# Tuning a minibinder's sheet against a nucleoside triphosphate pyrophosphatase

The target, a nucleoside triphosphate pyrophosphatase from a Gammaproteobacteria bacterium: MVQIILASTSPSRRRILEDLRLPFVATPPVFDEIRNKDALPADLALSNGMGKALSISEDLPPHHWVLGSDQVAFNDEGERFHKASSLEDAEHQLTRCAGHWLHFATSLAIVQGGTVLFKHVEQYSVKFRAMTPSAIRDYVLAEQPVGCAGSFKAETAGWRLFSDASGRDIRSLYGLPILALFDFADEQKVRLPYQGIDDRPRR

The starting minibinder, 81 residues long: RRKLKVVAVTAKLKLNEEKDITVKLKDLGETLDVTVKADSDGKLDVTLSGDAADKVFVLAVLNVATGKLIVYVFYKVDINQ

Backbone model:
Amino acid sequence: MVQIILASTSPSRRRILEDLRLPFVATPPVFDEIRNKDALPADLALSNGMGKALSISEDLPPHHWVLGSDQVAFNDEGERFHKASSLEDAEHQLTRCAGHWLHFATSLAIVQGGTVLFKHVEQYSVKFRAMTPSAIRDYVLAEQPVGCAGSFKAETAGWRLFSDASGRDIRSLYGLPILALFDFADEQKVRLPYQGIDDRPRR
Amino acid sequence: RRKLKVVAVTAKLKLNEEKDITVKLKDLGETLDVTVKADSDGKLDVTLSGDAADKVFVLAVLNVATGKLIVYVFYKVDINQ
């Protein structure tokens, strides 16, 4: 049985593991994220996910799996989308999304004792509805998505903006590829623990 | 007190070829020699040598369509200078 260490400060990634009843410890990574405009989105997401996990794994016991992840949003023209810095910036980014696909490359790296055991990039895509400036403004005022990747909150009202979606794992859109984690655990014949069963004191 | 740092080096690599890259890790005062071989499917084989070889982790990624190779070298340094 392995213990999960999440190399992340993301509340969204923590919630994904909590909702799945996976016991874990969250540890902030000690790694400055790579900002390379020449890298493909999938490669950048993978490089940063690996860096996060590697930054804390070398000093851990060998029975831990350290999970690292990063996410890069981009459109069909290769333009990247970032966390909105203001409500005005969110409106501008959503205007660019209206009627178009937005793609998310989300990485999962699993590291044990400084060794990378697994690396994967999951793609999830959403297509935005045709939206008027007033509809965009109404959404932005209601949700105030400052600091949100792609200028929307997919966990809440952001789905009101989509007309289509494509991808096998919706949790990768929220920040963490989970089916890939379970596929890897199965391949390694490793049982992942349940919170409330495997972490309870015995009488 | 160790921080993980990364250096990226860009090069060209075609399928069924190999490329030798020397990476200077100025923070360590050491060099790393990286050999990257691409097979016909674009799978990469990475070989490390030099004094820094046991102090790094290397990720090589190849865009097969353009032949652009990026080699990321991860290494730890002491934060206190």
């Amino acid at each position: 049985m392995v213990q999960i260490i999440l190399a992340s400060t993301s509340p969204s990634r923590r919630r994904i593991l909590e909702d799945l009843r996976l016991p874990f410890v969250a540890t902030p990574p000690v790694f400055d994220e790579i900002r390379n405009k020449d890298a493909l989105p999938a490669d950048l997401a993978l490089s940063n996910g690996m860096g996060k996990a590697l930054s804390i794994s070398e000093d851990l016991p060998p029975h831990h799996w350290v999970l690292g992840s990063d996410q890069v949003a981009f459109n069909d023209e290769g333009e990247r989308f970032h966390k909105a810095s203001s409500l005005e910036d969110a409106e501008h980014q959503l205007t660019r999304c209206a009627g178009h696909w937005l793609h998310f490359a989300t990485s999962l790296a699993i590291v044990q004792g400084g060794t990378v055991l697994f690396k994967h990039v999951e793609q999830y895509s959403v297509k935005f509805r045709a939206m008027t400036p007033s509809a965009i403004r109404d959404y932005v005022l209601a949700e105030q998505p400052v600091g949100c990747a792609g200028s929307f909150k997919a966990e809440t009202a952001g789905w009101r903006l989509f007309s289509d979606a494509s991808g096998r794992d919706i949790r990768s859109l929220y920040g963490l590829p989970i089916l890939a984690l379970f596929d890897f655990a199965d391949e390694q014949k490793v049982r992942l623990p349940y919170q409330g069963i495997d972490d309870r004191p015995r009488r | 007190r160790r921080k993980l740092k990364v250096v990226a080096v860009t090069a060209k690599l075609k399928l069924n070829e190999e490329k030798d890259i020397t990476v200077k890790l100025k923070d360590l005062g050491e060099t790393l020699d990286v050999t990257v071989k691409a097979d016909s499917d674009g799978k990469l084989d990475v070989t490390l040598s030099g004094d820094a070889a046991d102090k790094v982790f290397v990720l090589a990624v190849l865009n097969v369509a353009t032949g652009k190779l990026i080699v990321y070298v991860f290494y730890k340094v002491d934060i206190n200078q």

The site combines a target loop, from Val30 to Leu40, with the helix that runs through Asp43, Met50 and Leu54. The binder meets it with strands 1, 5 and 6. All structures and effects on binding here are computational calls from a modelled interface, not measurements. Each step mutates the current lead, initially the starting design.

## The central patch and its rim

The first step puts methionine in place of the binder's Val6, which rests against the target's Phe31 and Ile34. The predicted effect is negative, and the complex cannot be modelled reliably. A short, branched side chain probably suits this spot better than a long, flexible one.

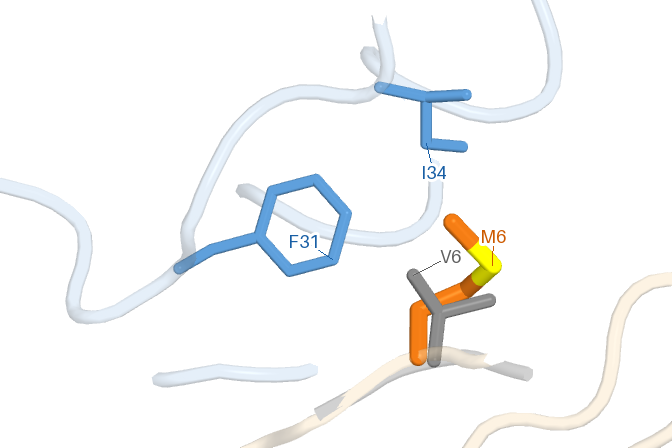
Methionine in place of Val6 near Phe31 and Ile34, with the old side chain gray, the new one orange and target residues blue. These views use one predicted model apiece and draw its polar contacts as dashes; the description keeps to bonds found in a majority of the models.

Next come isoleucine in place of Asn63, which touches the target's Leu40, and glutamate in place of Phe74, which lies on the target's Phe31 and Gly51. Predicted affinity decreases, leaving no dependable structure. Burying a charge on a nonpolar surface is a likely cost, though either mutation could be responsible.

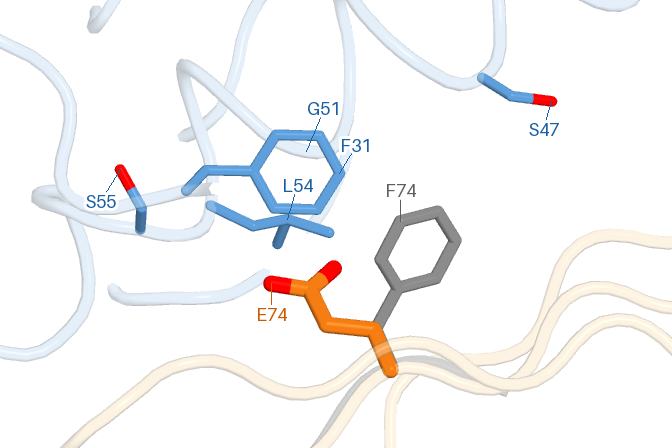
Glutamate in place of Phe74, overlaid on the earlier pose near the target's Phe31 and Gly51.

Valine in place of Ile70, a neighbor of the target's Ala39, is paired with arginine in place of Lys76, which forms a salt bridge with the target's Glu58. Predicted binding is about the same, so neither is kept. Arg76 retains the bridge and hydrogen-bonds to the target's Ser57 and Leu54 backbone, while Val70 only grazes the target's Asn36. Strand 1 loses its links to the target's Val30 and Asp32, perhaps cancelling the new contacts.

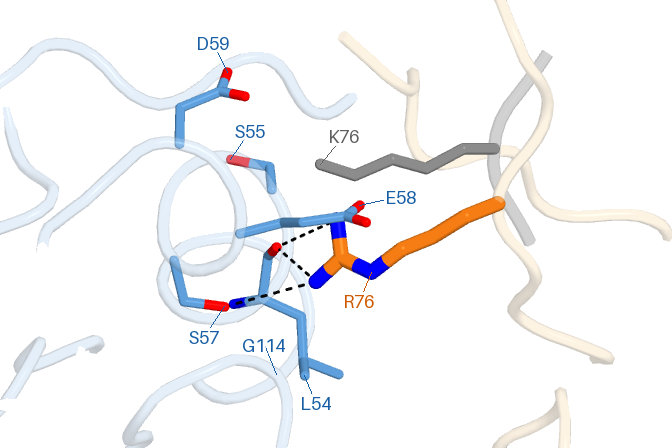
Arginine in place of Lys76, with the target's Leu54, Ser57 and Glu58.

The following step combines proline in place of Lys68, which brushes the target's Asp38, with threonine in place of Phe74, the ring on the target's Phe31 and Gly51. This variant is predicted to bind worse, and its placement is uncertain. Proline may distort the strand, or threonine may cover too little surface.

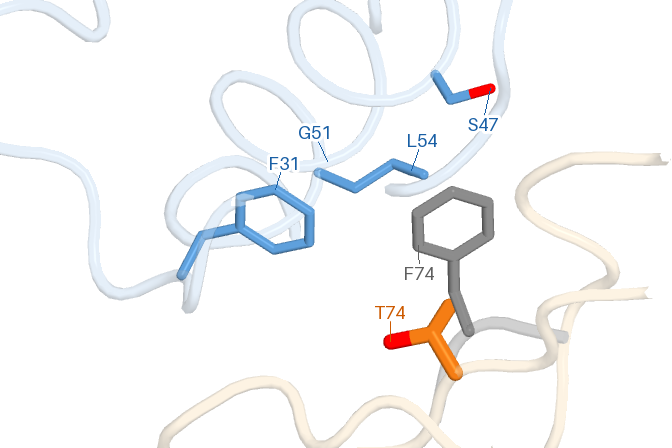
Threonine in place of Phe74, near the target's Phe31, Gly51 and Leu54.

Asparagine in place of Asp41 alters a binder loop residue with no lasting target contact. Predicted affinity is essentially unchanged, and the lead stays. Asn41 also makes no stable contact, which probably explains the indifference.

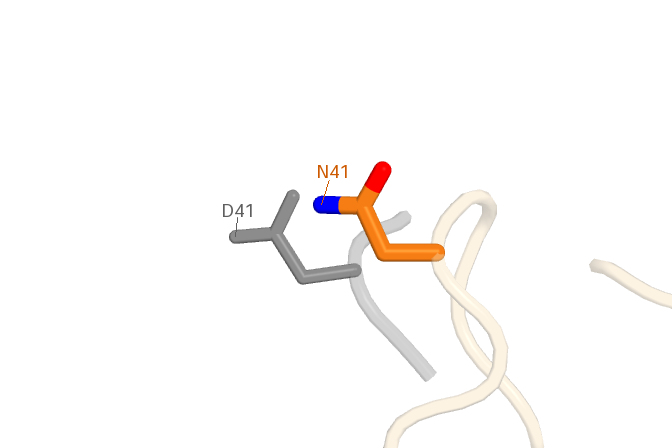
Asparagine in place of Asp41, with no target residue close enough to draw.

Now methionine goes in place of both Tyr72, which contacts the target's Ile34 and Ser47, and Phe74, over the target's Phe31 and Gly51. The result is a predicted loss, with no trustworthy binding arrangement. Flexible chains may be poor substitutes for flat rings here, even when hydrophobic.

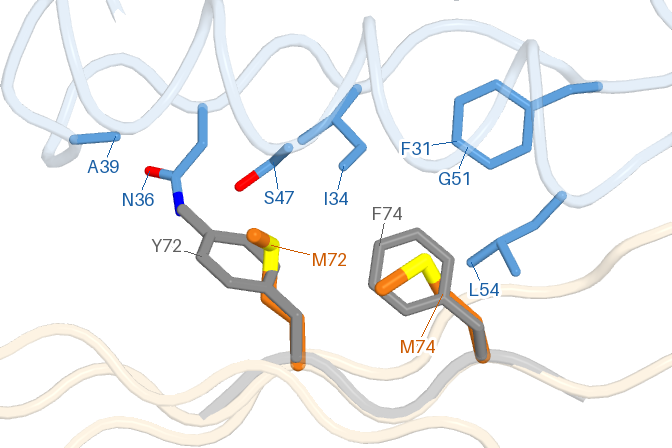
Methionines in place of Tyr72 and Phe74, overlaid on the earlier pose near the target's Phe31, Ile34 and Ser47.

Asparagine in place of Lys68, at the fringe of the target's Asp38, accompanies methionine in place of Lys76, the partner of the target's Glu58. The pair is predicted to weaken binding, and the model cannot settle on a complex. Removing two positive charges near acidic residues may be the cause.

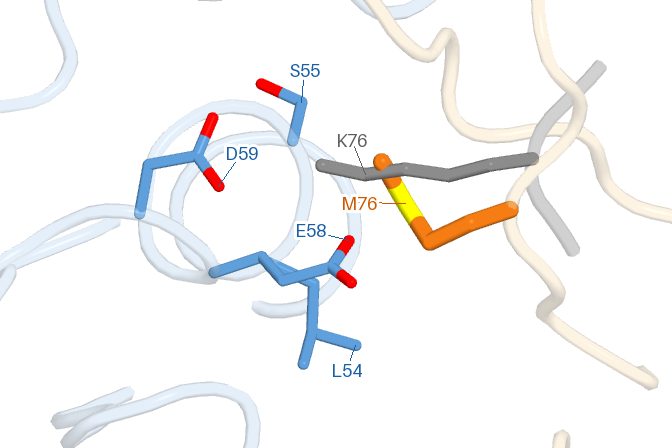
Methionine in place of Lys76, near the target's Leu54 and Glu58.

## Strand 1 and the neighboring sheet

The next mutation is tyrosine in place of Lys3, which leans on the target's Val30 and forms a salt bridge with its Asp32. Predicted affinity increases, and this variant becomes the current lead. Tyr3 keeps the Val30 contact without the bridge, and the binder's Phe74 now reaches the target's Leu54. Better nonpolar packing may outweigh the lost charge pair.

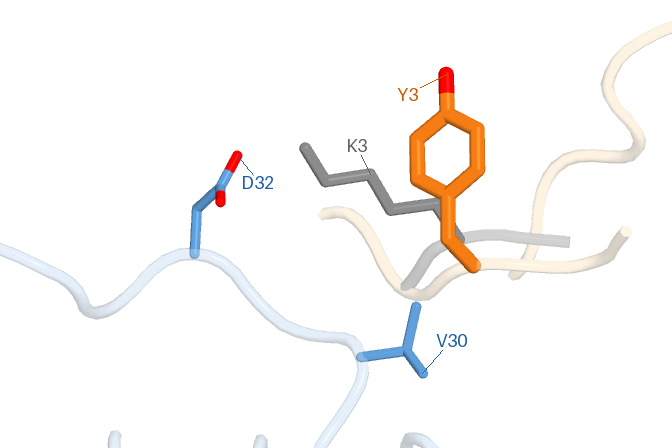
Tyrosine in place of Lys3, beside the target's Val30 and Asp32.

The binder's Leu4 makes a backbone hydrogen bond to the target's Val30 and nestles among its Phe31, Gly51, Leu54 and Ser55. Alanine in place of Leu4 comes with arginine in place of Lys68, which in this lead forms a salt bridge with the target's Asp38. A large predicted loss follows, without a credible structure. Since arginine preserves the charge, the space left by alanine is the likelier culprit, though the two are not separated.

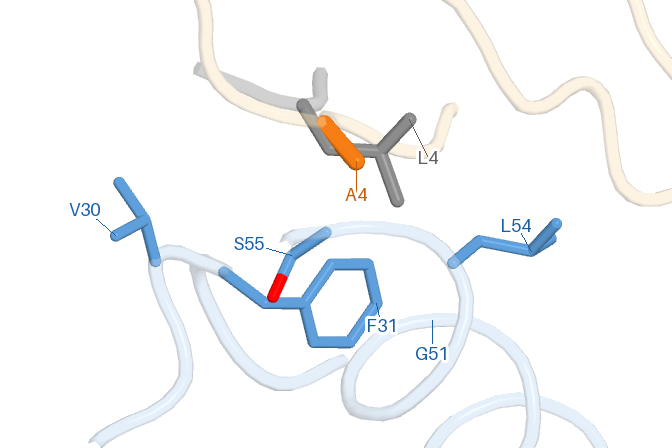
Alanine in place of Leu4, among the target's Phe31, Gly51, Leu54 and Ser55.

Another step uses phenylalanine in place of Tyr3, next to the target's Val30, and histidine in place of Phe74, which now spans the target's Phe31, Ser47, Gly51 and Leu54. The predicted effect is strongly negative, and the binder's position is unresolved. Histidine may be too polar for this patch, although the missing hydroxyl at position 3 could contribute.

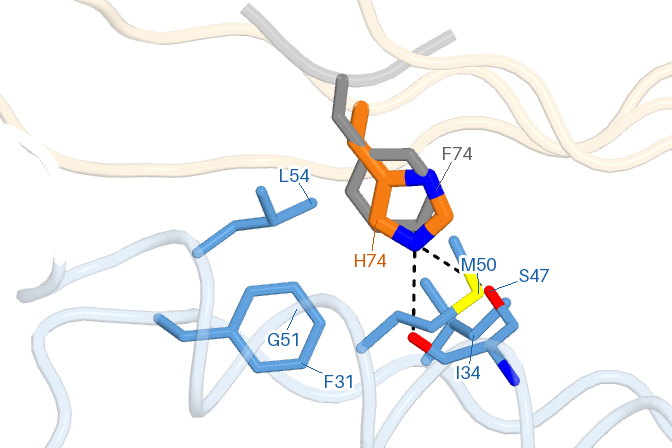
Histidine in place of Phe74, near the target's Phe31, Ser47, Gly51 and Leu54.

Phenylalanine in place of Tyr3, by the target's Val30, appears again, now with lysine in place of Leu59, which sits on the target's Ser47 and Met50. This design is predicted to bind far worse and yields no reliable complex. A charge against Met50 is plausibly costly, but Phe3, never tested alone, cannot be cleared.

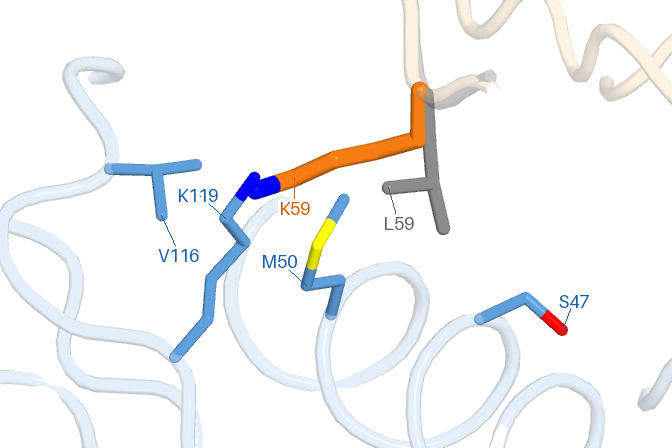
Lysine in place of Leu59, overlaid on the earlier pose near the target's Ser47, Met50 and Lys119.

Valine in place of Leu4, between the target's Phe31 and Leu54, is combined with leucine in place of Phe57, which covers the target's Met50, Leu54 and Val116. Predicted affinity decreases sharply, and no arrangement is convincing. Both side chains shrink, possibly leaving gaps around Leu54.

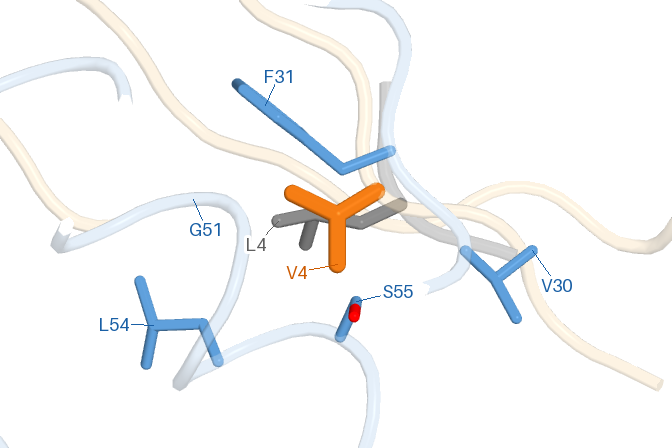
Valine in place of Leu4, with the target's Phe31, Gly51 and Leu54.

Glutamine in place of Leu4 then changes that same contact with the target's Phe31 and Leu54 on its own. It is predicted to weaken binding, with the pose left in doubt. Glutamine has comparable bulk but a polar tip, suggesting that the pocket needs hydrophobicity as well as volume.

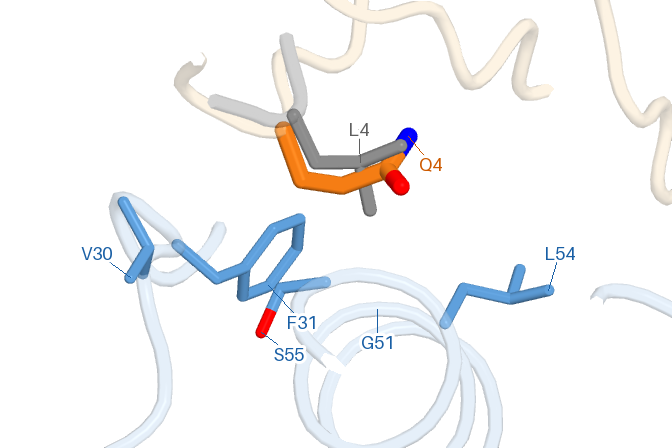
Glutamine in place of Leu4, near the target's Phe31, Leu54 and Ser55.

## Along the target helix

On strand 5, phenylalanine goes in place of Val61, which touches the target's Asp43. The predicted gain is large, making this the current lead, with Tyr3 carried along. Phe61 keeps Asp43 and extends to the target's Leu46, while the binder's Phe74 slips off Leu54. The ring probably covers hydrophobic surface beyond valine's reach.

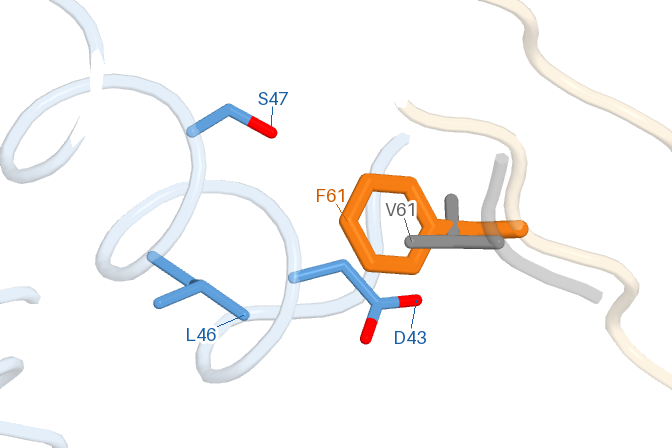
Phenylalanine in place of Val61, with the target's Asp43, Leu46 and Ser47.

Tyrosine in place of Phe74 adds a hydroxyl to the ring that now contacts the target's Phe31, Ile34, Ser47 and Gly51. The variant is predicted to bind much worse, and its interface cannot be defined. This single mutation suggests a snug site with no room or partner for a hydroxyl, consistent with the earlier predicted losses involving this position.

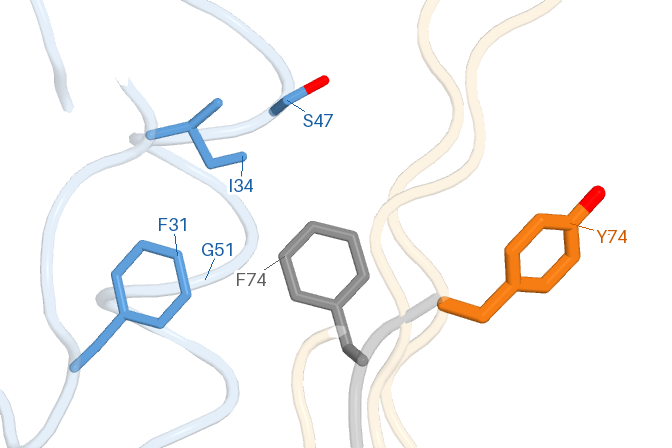
Tyrosine in place of Phe74, overlaid on the earlier pose near the target's Phe31, Ile34, Ser47 and Gly51.

## The edge of the target loop

In the current lead, Tyr3 lies against the target's Val30 and Asp32, hydrogen-bonding to the latter, and Lys68 pairs with the target's Asp38. This step puts lysine in place of Tyr3 and leucine in place of Lys68. The predicted effect is positive, and both join the lead. Lys3 regains its salt bridge with Asp32 and still touches Val30, while Leu68 merely skims Asp38. Trading one bridge for another does not clearly explain the result, and neither mutation can be credited alone.

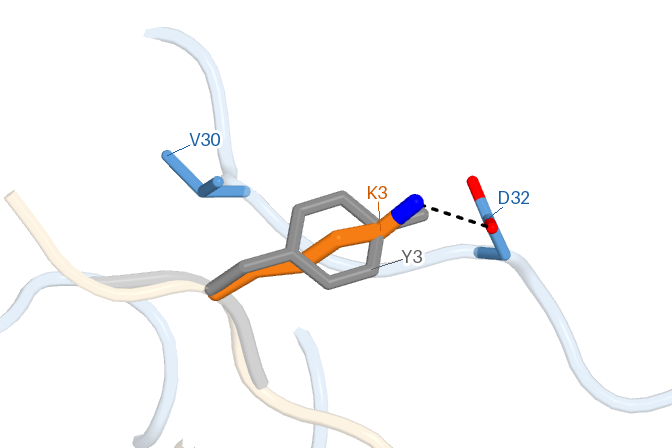
Lysine in place of Tyr3, beside the target's Val30 and Asp32.

Lysine in place of Arg1 changes a binder residue in only glancing contact with the target's Val30. Predicted binding holds about level, so Arg1 stays. Lys1 makes no persistent contact, suggesting that this terminus contributes little.

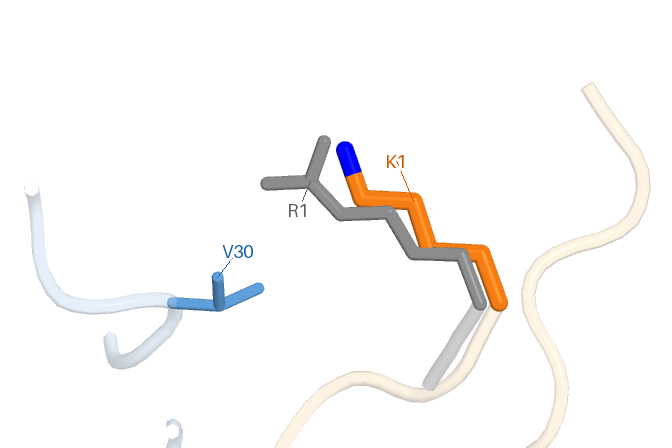
Lysine in place of Arg1, near the target's Val30.

## What this target wants

The best design overall: RRKLKVVAVTAKLKLNEEKDITVKLKDLGETLDVTVKADSDGKLDVTLSGDAADKVFVLAFLNVATGLLIVYVFYKVDINQ

It differs from the start only by Phe61 and Leu68, has a confidently modelled interface, and is predicted to bind far better.

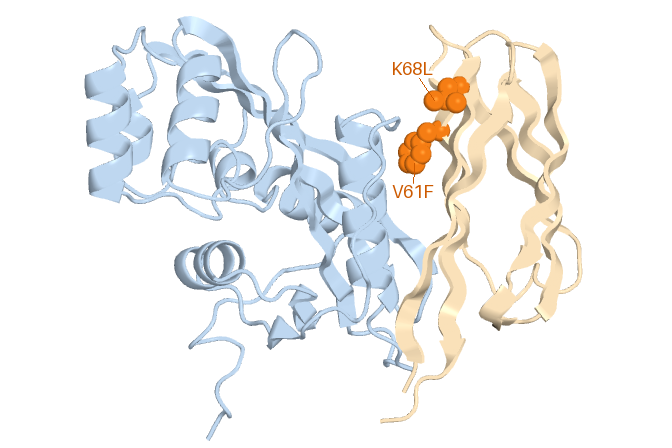
The final complex, with the target pale blue, the binder pale orange and side chains that differ from the start as orange spheres.

The predictions favor a closely fitted hydrophobic sheet. On the binder, that means leucine at 4, compact valine at 6 and phenylalanine at 74 around the target's Phe31, plus phenylalanine at 61 reaching the target's Leu46. Keeping the binder's Phe57 and Leu59 over the target's Met50, and Tyr72 against its Ile34 and Asn36, also looks favorable, though these were changed only in pairs.

The rim accepts more variety: lysine or tyrosine at binder position 3, depending on context, and lysine or arginine at 76, while a salt bridge from 68 appears dispensable. The predictions argue against putting charges or polar groups into the central patch, shrinking its side chains, or lengthening Val6 to methionine.